# A Minibinder Against a Burkholderia Acyltransferase

We start with a 68-residue minibinder that lays its β-sheet against an acyltransferase MbtK/IucB-like conserved domain-containing protein from Burkholderia. Nothing here rests on measurement: every structure and every effect on binding is predicted.

Our target: MRFTLRGWQPGEDAARVAHWFDEPRVRDGWPGTQPGAHGTAPDADPHVTPLVGCFDGEPFAYVEAFWLKEDALAPHVGARDYDRGLRMLVGESRWRGPHCVAGWLPSVVHYLFLDDPRTEAVGCAVPAGRARVVDTLARQGFARQCRLALADAQPLWMRTLRETFFSGRHV

Our starting binder: MLVKYRSKEDKRIRAFHFEVEDEDGIKYRLRVFVRDGDNITVFNFEVSEDIDVDKVLKEELRKLEARR

Computed backbone of the complex, before any changes:
């Protein structure tokens, strides 16, 4: 099975991603602004890069990579200059689960560490009540850091380090 | 261990050949990174331990040239 990560395209992906957000667990699990709020182009919010994950050419996941220091999260997590953040959903339920995530998440993390060699950490915020997501990310090399005190939420910040990724079995 | 490959002819493409272990044993994967201007594409797929990575990278370059 071939995983592909590519740029999100408004004509190809907008309706599909919007449909995924019709599922309450997807919508309630998304820690940021729903993708339609970014408009039709990546430059609507230049610190965020929208991406799509595919198996054998079939889209199944939506990913946003962002520069953590330029994000509203920065003061809450002690962001360093080149740290990256991730937001992720798996839109197709058949691809959810810890054994499926090993088939694609390492490629996303690897991409971010190669995208800028100065990046030392990749982090993500996990909504409260998502213990299975926390366990899945932990098996993939993300470590629990802290709960963030945001206005309407207390997500768990989880982070993987460049050193951990390249020296461990999480590639 | 990640074994790194880079096309001498096209800096847009680099690849990593590595092993992973799952419930069925040791598998080998090739992860290929392609940068085309502002567009990034990553591929990741199972391969043999003895795959000819240089041949694979040449084929991926050919596909990119066909697509522009």
């Amino acid at each position: 099975m071939r995983f592909t990560l590519r740029g999100w395209q408004p004509g190809e992906d907008a309706a599909r991603v919007a449909h995924w957000f019709d599922e309450p667990r997807v919508r309630d699990g998304w820690p940021g602004t729903q993708p339609g709020a970014h408009g039709t182009a990546p430059d609507a919010d230049p610190h965020v890069t929208p991406l799509v994950g595919c198996f054998d050419g079939e889209p199944f996941a939506y990913v946003e990579a962002f520069w953590l220091k330029e994000d509203a999260l920065a003061p809450h997590v002690g962001a360093r200059d080149y740290d990256r953040g991730l937001r992720m959903l798996v839109g197709e339920s058949r691809w959810r689960g810890p054994h499926c995530v090993a088939g694609w998440l390492p490629s996303v993390v690897h991409y971010l560490f190669l995208d800028d060699p100065r990046t030392e950490a990749v982090g993500c915020a996990v909504p409260a009540g998502r213990a299975r997501v926390v366990d899945t990310l932990a098996r993939q090399g993300f470590a629990r850091q802290c709960r963030l005190a945001l206005a309407d939420a207390q997500p768990l910040w989880m982070r993987t380090l460049r050193e951990t990724f390249f020296s461990g079995r999480h590639v | 261990m990640l074994v790194k490959y880079r096309s001498k002819e096209d800096k847009r493409i680099r690849a990593f050949h590595f092993e992973v272990e799952d419930e069925d044993g040791i598998k080998y994967r090739l992860r290929v990174f392609v940068r085309d201007g502002d567009n990034i594409t990553v591929f990741n797929f199972e391969v043999s331990e003895d795959i000819d990575v240089d041949k694979v990278l040449k084929e991926e370059l050919r596909k990119l040239e066909a697509r522009r």

The binder's fourth strand runs alongside the target's N-terminal strand, with binder Val42 and Asn44 making backbone hydrogen bonds to target Leu5 and Phe3. Binder Phe43 and Phe45 lie against target Arg2.

Next door, the sheet covers a target helix. Binder Arg31 rests on target Pro106 and hydrogen-bonds to Ser107 and His110, while binder Phe16, Phe33 and Ile40 share a patch formed by target His110, Tyr111 and Leu114. Binder Phe18 reaches target Val171, in a nearby loop.

## The strand edge and the helix face

Our first candidate, R14Q+H17L+F45E, is predicted to strengthen binding. Where binder Phe45 simply lay against target Arg2, glutamate keeps that contact and adds a salt bridge. Binder Gln14 sits closer to target Leu114 than the arginine did, and position 17 has no lasting contact either way. Binder Arg31 also gains a hydrogen bond to the target's Val171 backbone, while binder Leu2 lets go. The charge pair is a plausible cause, though we can't separate the mutations. All three carry forward as the current lead.

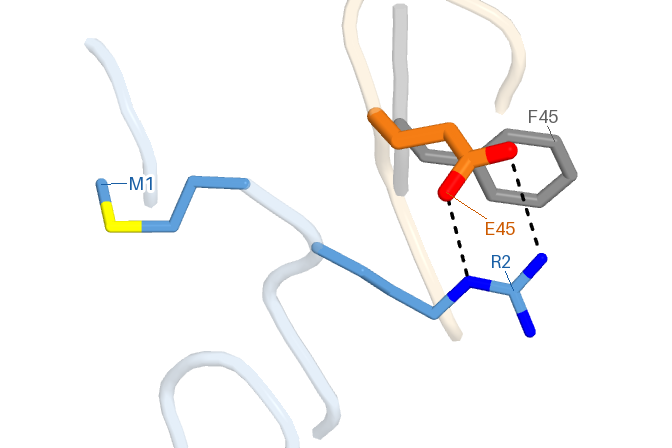
F45E beside target Met1 and Arg2, with the old side chain gray, the new one orange and target residues blue. These views use one predicted model apiece and draw its polar contacts as dashes; only those that persist from model to model count as bonds in the text.

Next to the current lead, F16Y+R31V+E45L is predicted to bind far worse. No reliable pose emerges, so we can only reason from what is removed. Valine cannot make binder Arg31's hydrogen bonds, leucine cannot form a salt bridge with target Arg2, and tyrosine adds a hydroxyl to a ring that sat against target His110 and Leu114.

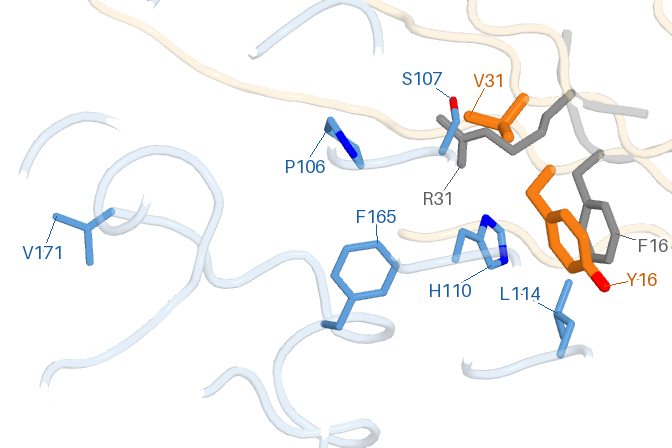
R31V and F16Y near target Pro106, Ser107, His110 and Leu114.

For R31H+F33Q+T41E, we'd expect much weaker binding than the lead's. Again the binder's placement is uncertain. Histidine lacks Arg31's reach, and glutamine puts a polar group where binder Phe33 covered target His110, Tyr111 and Leu114. Glutamate at binder position 41 might attract target Arg6, but any such benefit is outweighed.

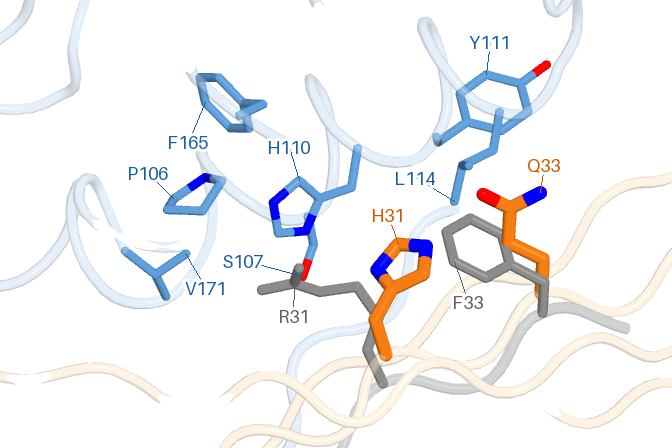
R31H and F33Q with target Ser107, His110, Tyr111 and Leu114.

F43L alone greatly weakens predicted binding. Leucine still touches target Arg2 and adds Thr4, while binder Thr41 loses target Arg6. Those contacts hardly explain so large a drop. Perhaps a flat aromatic ring supports the arginine in a way a branched side chain cannot.

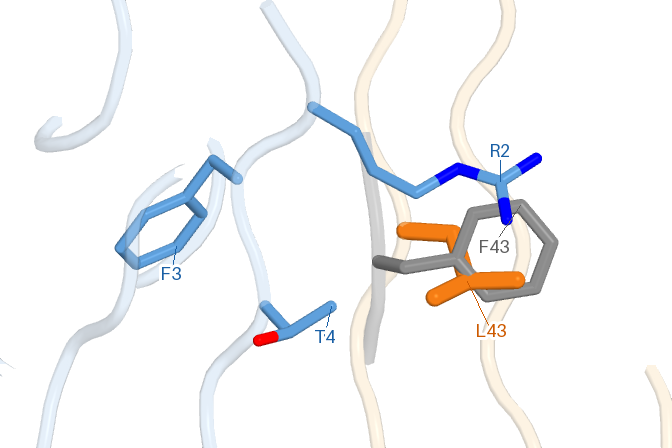
F43L against target Arg2, Phe3 and Thr4.

Compared with the lead, R31W+N44Y is modelled as a far poorer binder, with no dependable structure to inspect. Both new side chains are bulky rings. Tryptophan probably cannot reproduce Arg31's hydrogen bonding to the target helix, and tyrosine may crowd the spot where binder Asn44 pairs with target Phe3.

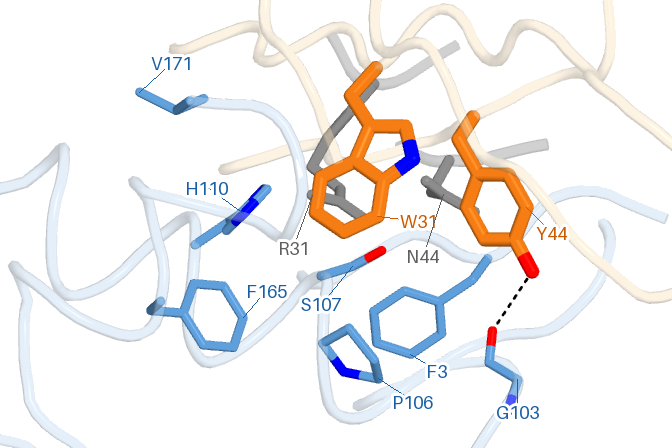
R31W and N44Y among target Phe3, Gly103, Ser107 and His110.

With E45Y, we'd expect binding to be weaker than the lead's. The salt bridge to target Arg2 disappears, and tyrosine finds no stable partner. The binder shifts, touching target Phe166 and Arg169 while losing the backbone pairing between its Val42 and target Leu5. This suggests that the glutamate helps hold the strands in place.

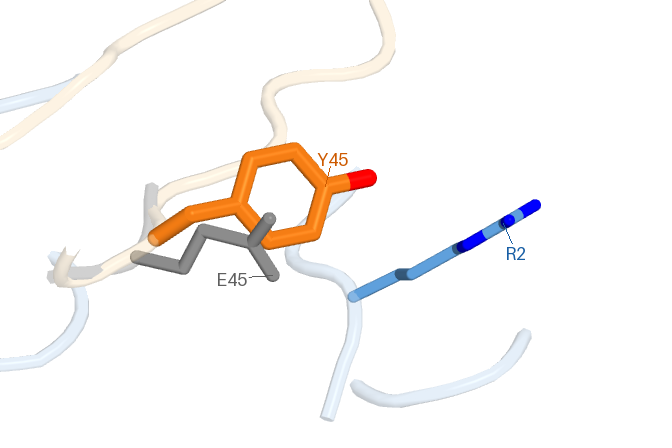
E45Y near target Arg2, with the old binder laid onto the new pose.

R31N sharply weakens computed binding. Asparagine still hydrogen-bonds to target Ser107 and His110, but it gives up arginine's packing against Pro106 and His110 and the bond to the Val171 backbone. The binder moves, and its Phe18 leaves target Val171. Polar groups alone seem insufficient here; arginine's length, and perhaps its charge, matter too.

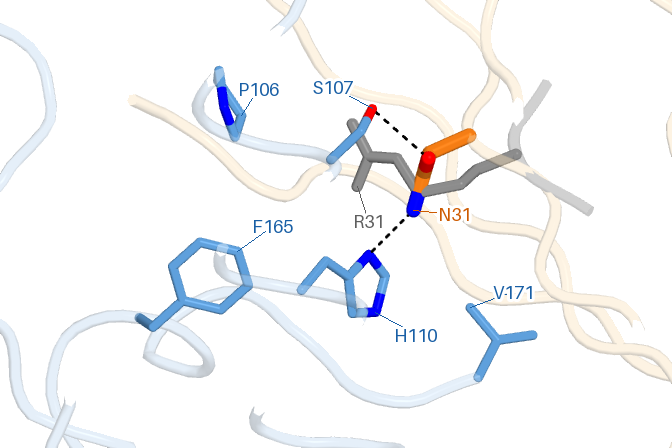
R31N with target Pro106, Ser107, His110 and Val171.

## The third strand and its neighbours

Next to the lead, R29V+R31I+F43D is predicted to bind far worse, and its position on the target is unresolved. Binder Arg29 only grazed target Ala102, Pro106 and Val171. The likelier costs are losing Arg31's hydrogen bonds and Phe43's ring, even though aspartate offers target Arg2 an opposite charge.

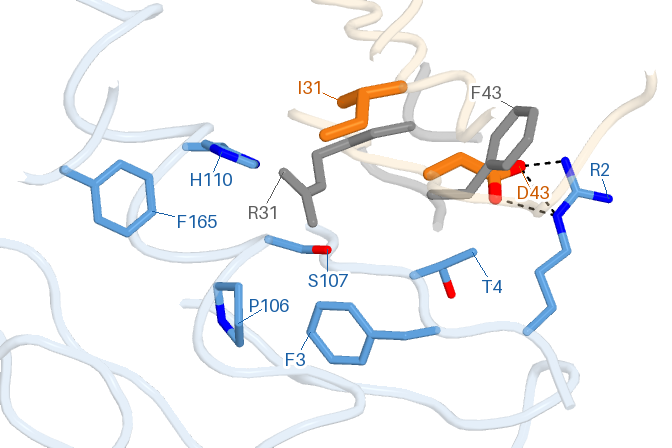
R31I and F43D with target Arg2, Thr4, Ser107 and His110.

For R29K+R31L+N44Y, we'd again expect much weaker binding, and we get no trustworthy pose. Lysine preserves the charge at binder position 29, but leucine at 31 offers no side-chain hydrogen bonds to target Ser107 or His110. Tyrosine at 44, beside target Phe3, once more accompanies the loss of Arg31, so we can't judge it separately.

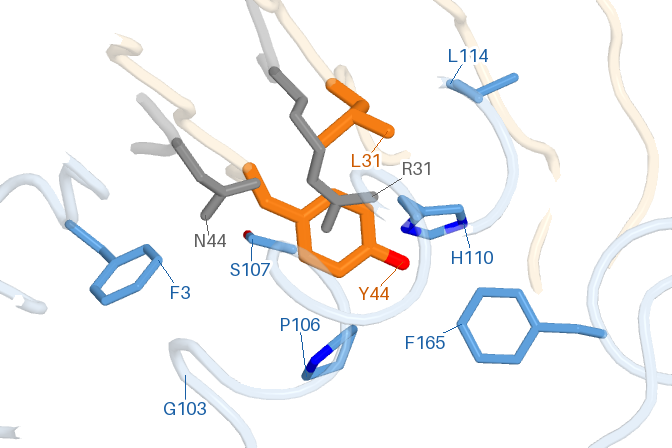
R31L and N44Y near target Phe3, Gly103, Ser107 and His110.

Q14M+R29H+E45Q weakens predicted binding. Binder Met14 merely brushes target Leu114, where glutamine sat snugly, and His29 loses the arginine's faint contacts. Binder Gln45 still lies against target Arg2 and hydrogen-bonds to it, but without a salt bridge. That fits a preference for negative charge, though the other mutations may contribute.

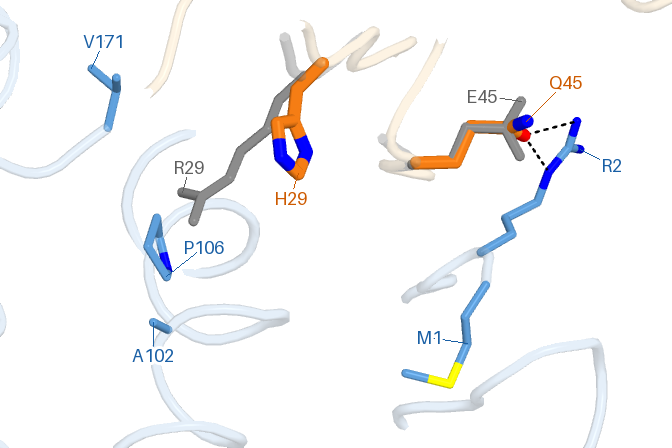
E45Q and R29H with target Arg2, Ala102, Pro106 and Val171.

Against the lead, R31V+R35M+F43V is modelled to bind far worse. Binder Met35 adds target Tyr111 to the Leu114 contact that arginine made, and binder Val43 touches target Thr4 as well as Arg2. But Val31 keeps only its packing against target Ser107. The extra contacts apparently cannot make up for the missing hydrogen bonds and aromatic ring.

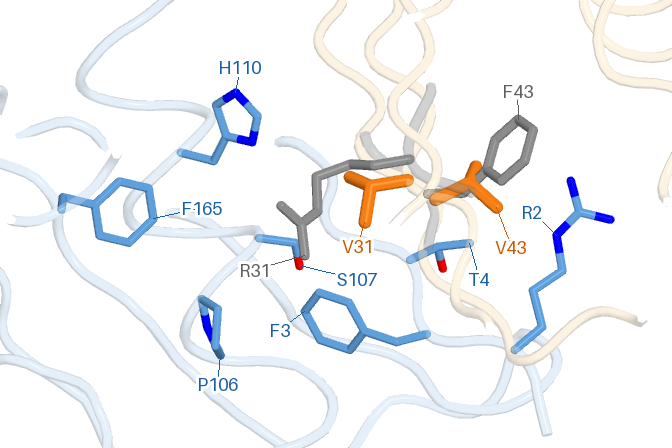
R31V and F43V beside target Arg2, Thr4, Ser107 and His110.

## The fourth and second strands

For T41L, we'd expect binding about on par with the lead's. The side chain trades target Arg6 for Thr4, and binder Val42 gains contact with target Tyr111. This position seems to accept either a small polar residue or a hydrophobic one. With no clear gain, threonine stays.

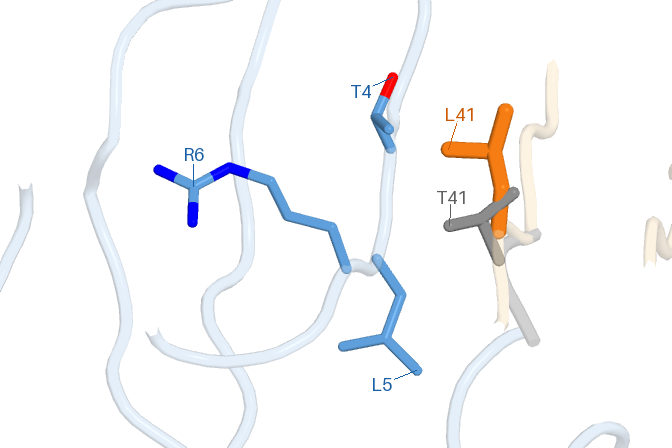
T41L alongside target Thr4, Leu5 and Arg6.

F16H+R35E+N44G is predicted to weaken binding greatly. Binder His16 gains a hydrogen bond to target His110 but loses Leu114. Binder Glu35 also leaves that leucine, possibly repelled by nearby target Asp115. Glycine at 44 drops the backbone pairing with target Phe3, perhaps because its flexibility loosens the strand. Any of these could contribute.

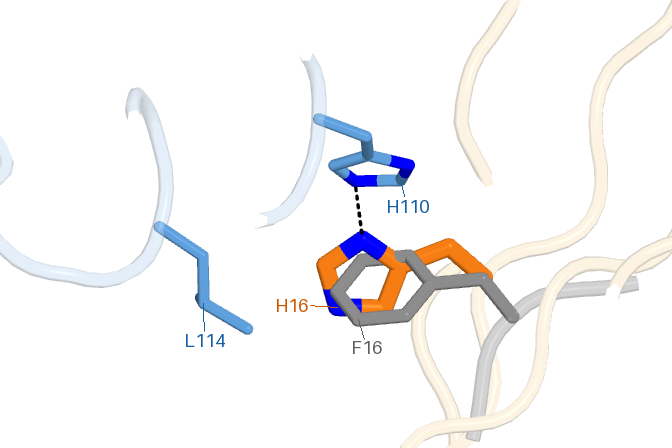
F16H beside target His110 and Leu114.

Next to the lead, R31N+F43I has far worse computed binding. Binder Asn31 keeps hydrogen bonds to target Ser107 and His110 but none of arginine's packing. Ile43, like leucine before it, touches target Arg2 and Thr4. Mutating either position alone was already costly, and new contacts from binder Val42 to the target helix bring no rescue.

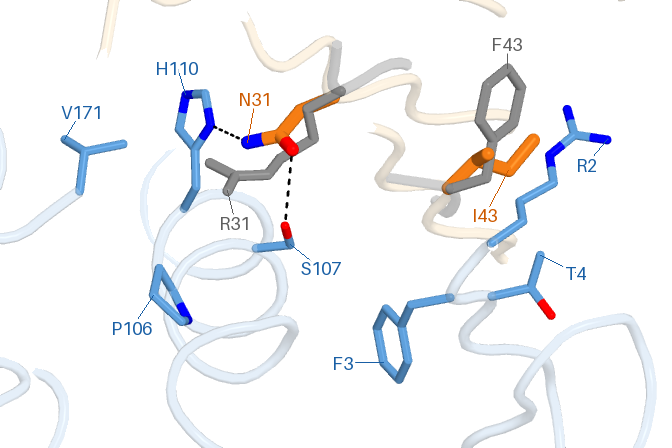
R31N and F43I with target Arg2, Thr4, Ser107 and His110.

With F16H+F18L+E45F, we'd expect binding well below the lead's. Binder His16 retains target His110 and Leu114 and adds a hydrogen bond, but Leu18 loses target Val171, and the restored Phe45 fails to hold target Arg2. The binder shifts and its Val42 unpairs from target Leu5. We saw that with E45Y too, which points toward the missing glutamate.

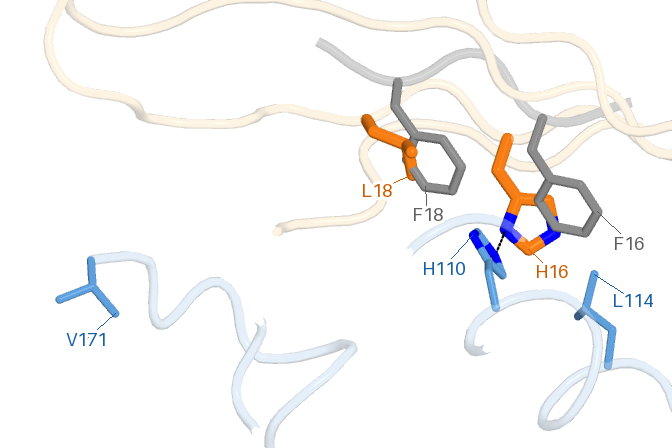
F16H and F18L near target His110, Leu114 and Val171.

E19R strengthens predicted binding. Neither glutamate nor arginine at this second-strand position makes a persistent contact with the target, so the contacts don't explain the gain. Longer-range electrostatics or an effect on the binder's own sheet are possibilities. Arg19 joins the current lead.

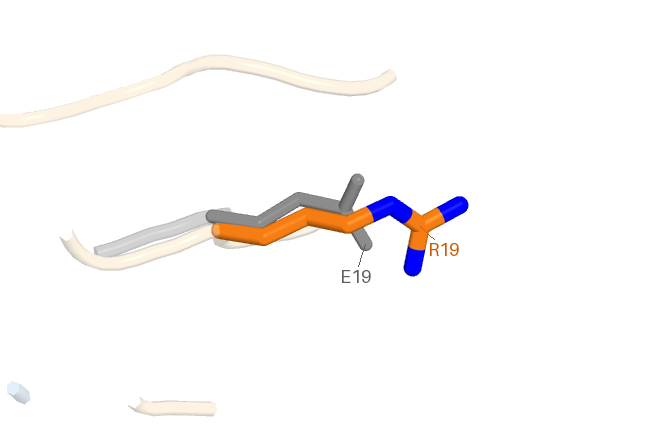
E19R on the binder, with no target residue close enough to draw.

Compared with this new lead, I40M+N44Q is predicted to bind better. Binder Ile40 touched only target Tyr111; methionine spreads across Tyr111, Leu114 and Asp115, and its backbone hydrogen-bonds to that tyrosine. Binder Gln44 keeps the pairing with target Phe3 and adds hydrogen bonds to Ser107 and the Gly103 backbone. Binder Arg29 and Arg35 also bond to the target backbone, at Ala102 and Leu114 respectively. Longer side chains seem to tie the fourth strand to the target helix, though we can't divide the credit. Both mutations carry forward.

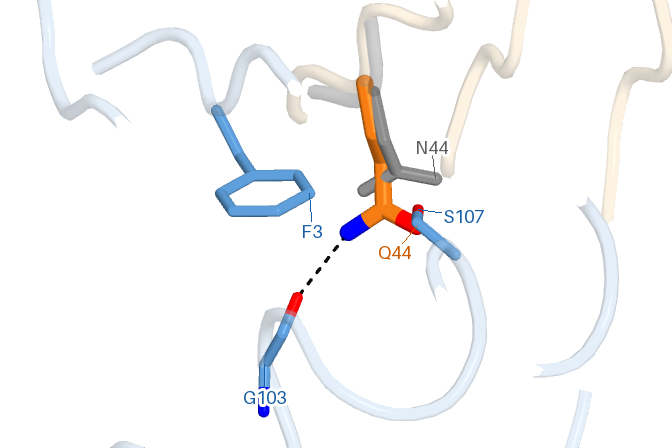
N44Q with target Phe3, Gly103 and Ser107.

For V42A+E45K, we'd expect far weaker binding than the updated lead's. Alanine loses valine's packing against target Leu5 and Tyr111, and its backbone pairs with Phe3 instead of Leu5, so the strand has slipped. Lysine loses the salt bridge and presumably repels target Arg2. Either change could drive the slip, and neither is kept.

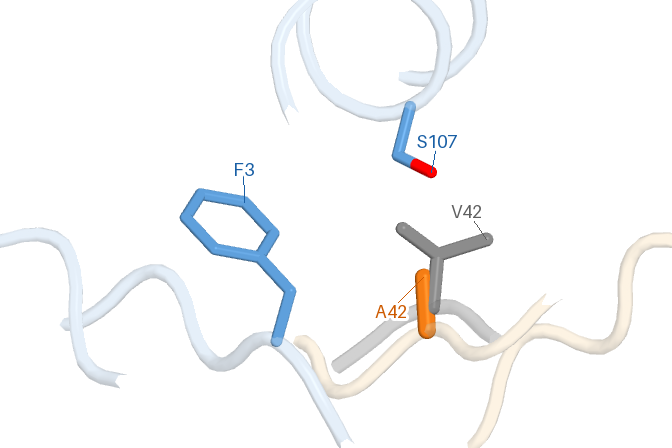
V42A near target Phe3 and Ser107, with the old binder laid onto the new pose.

## The whole interface

Our best design carries R14Q+H17L+E19R+I40M+N44Q+F45E. It is predicted to bind far better than the starting design, and its interface is modelled with confidence.

Its sequence: MLVKYRSKEDKRIQAFLFRVEDEDGIKYRLRVFVRDGDNMTVFQEEVSEDIDVDKVLKEELRKLEARR

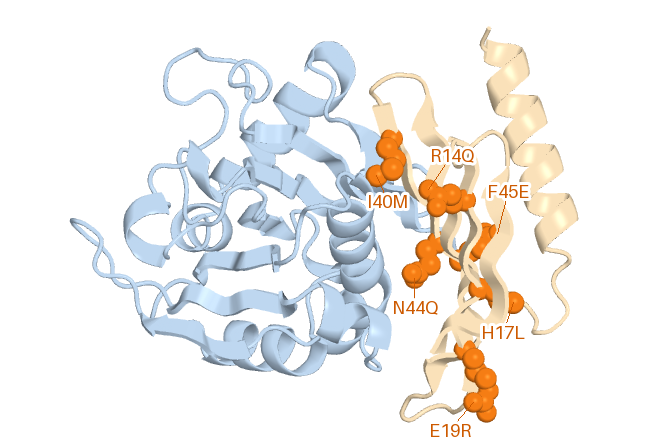
The final complex, with the target pale blue, the binder pale orange and side chains that differ from the start as orange spheres.

So what does this target want? Along its N-terminal strand, the predictions favor backbone pairing through binder positions 42 and 44, with valine at 42 against target Leu5 and Tyr111. Around target Arg2, they favor phenylalanine at 43 and negatively charged glutamate at 45. Position 41 appears more forgiving.

Over the target helix, they favor binder Arg31, which combines reach, packing and hydrogen bonding. They also favor a long hydrophobic methionine at 40 together with a long polar glutamine at 44. Phenylalanines at binder positions 16, 18 and 33 cover the surface around target His110, although our evidence for them comes only from combined mutations. Away from the contacts, arginine is preferred to glutamate at 19.

The predictions argue against replacing binder Arg31, trading the ring at 43 for a branched side chain, or removing the negative charge at 45. More tentatively, they discourage shrinking 42 or 44, where the binder's sheet joins the target's strand.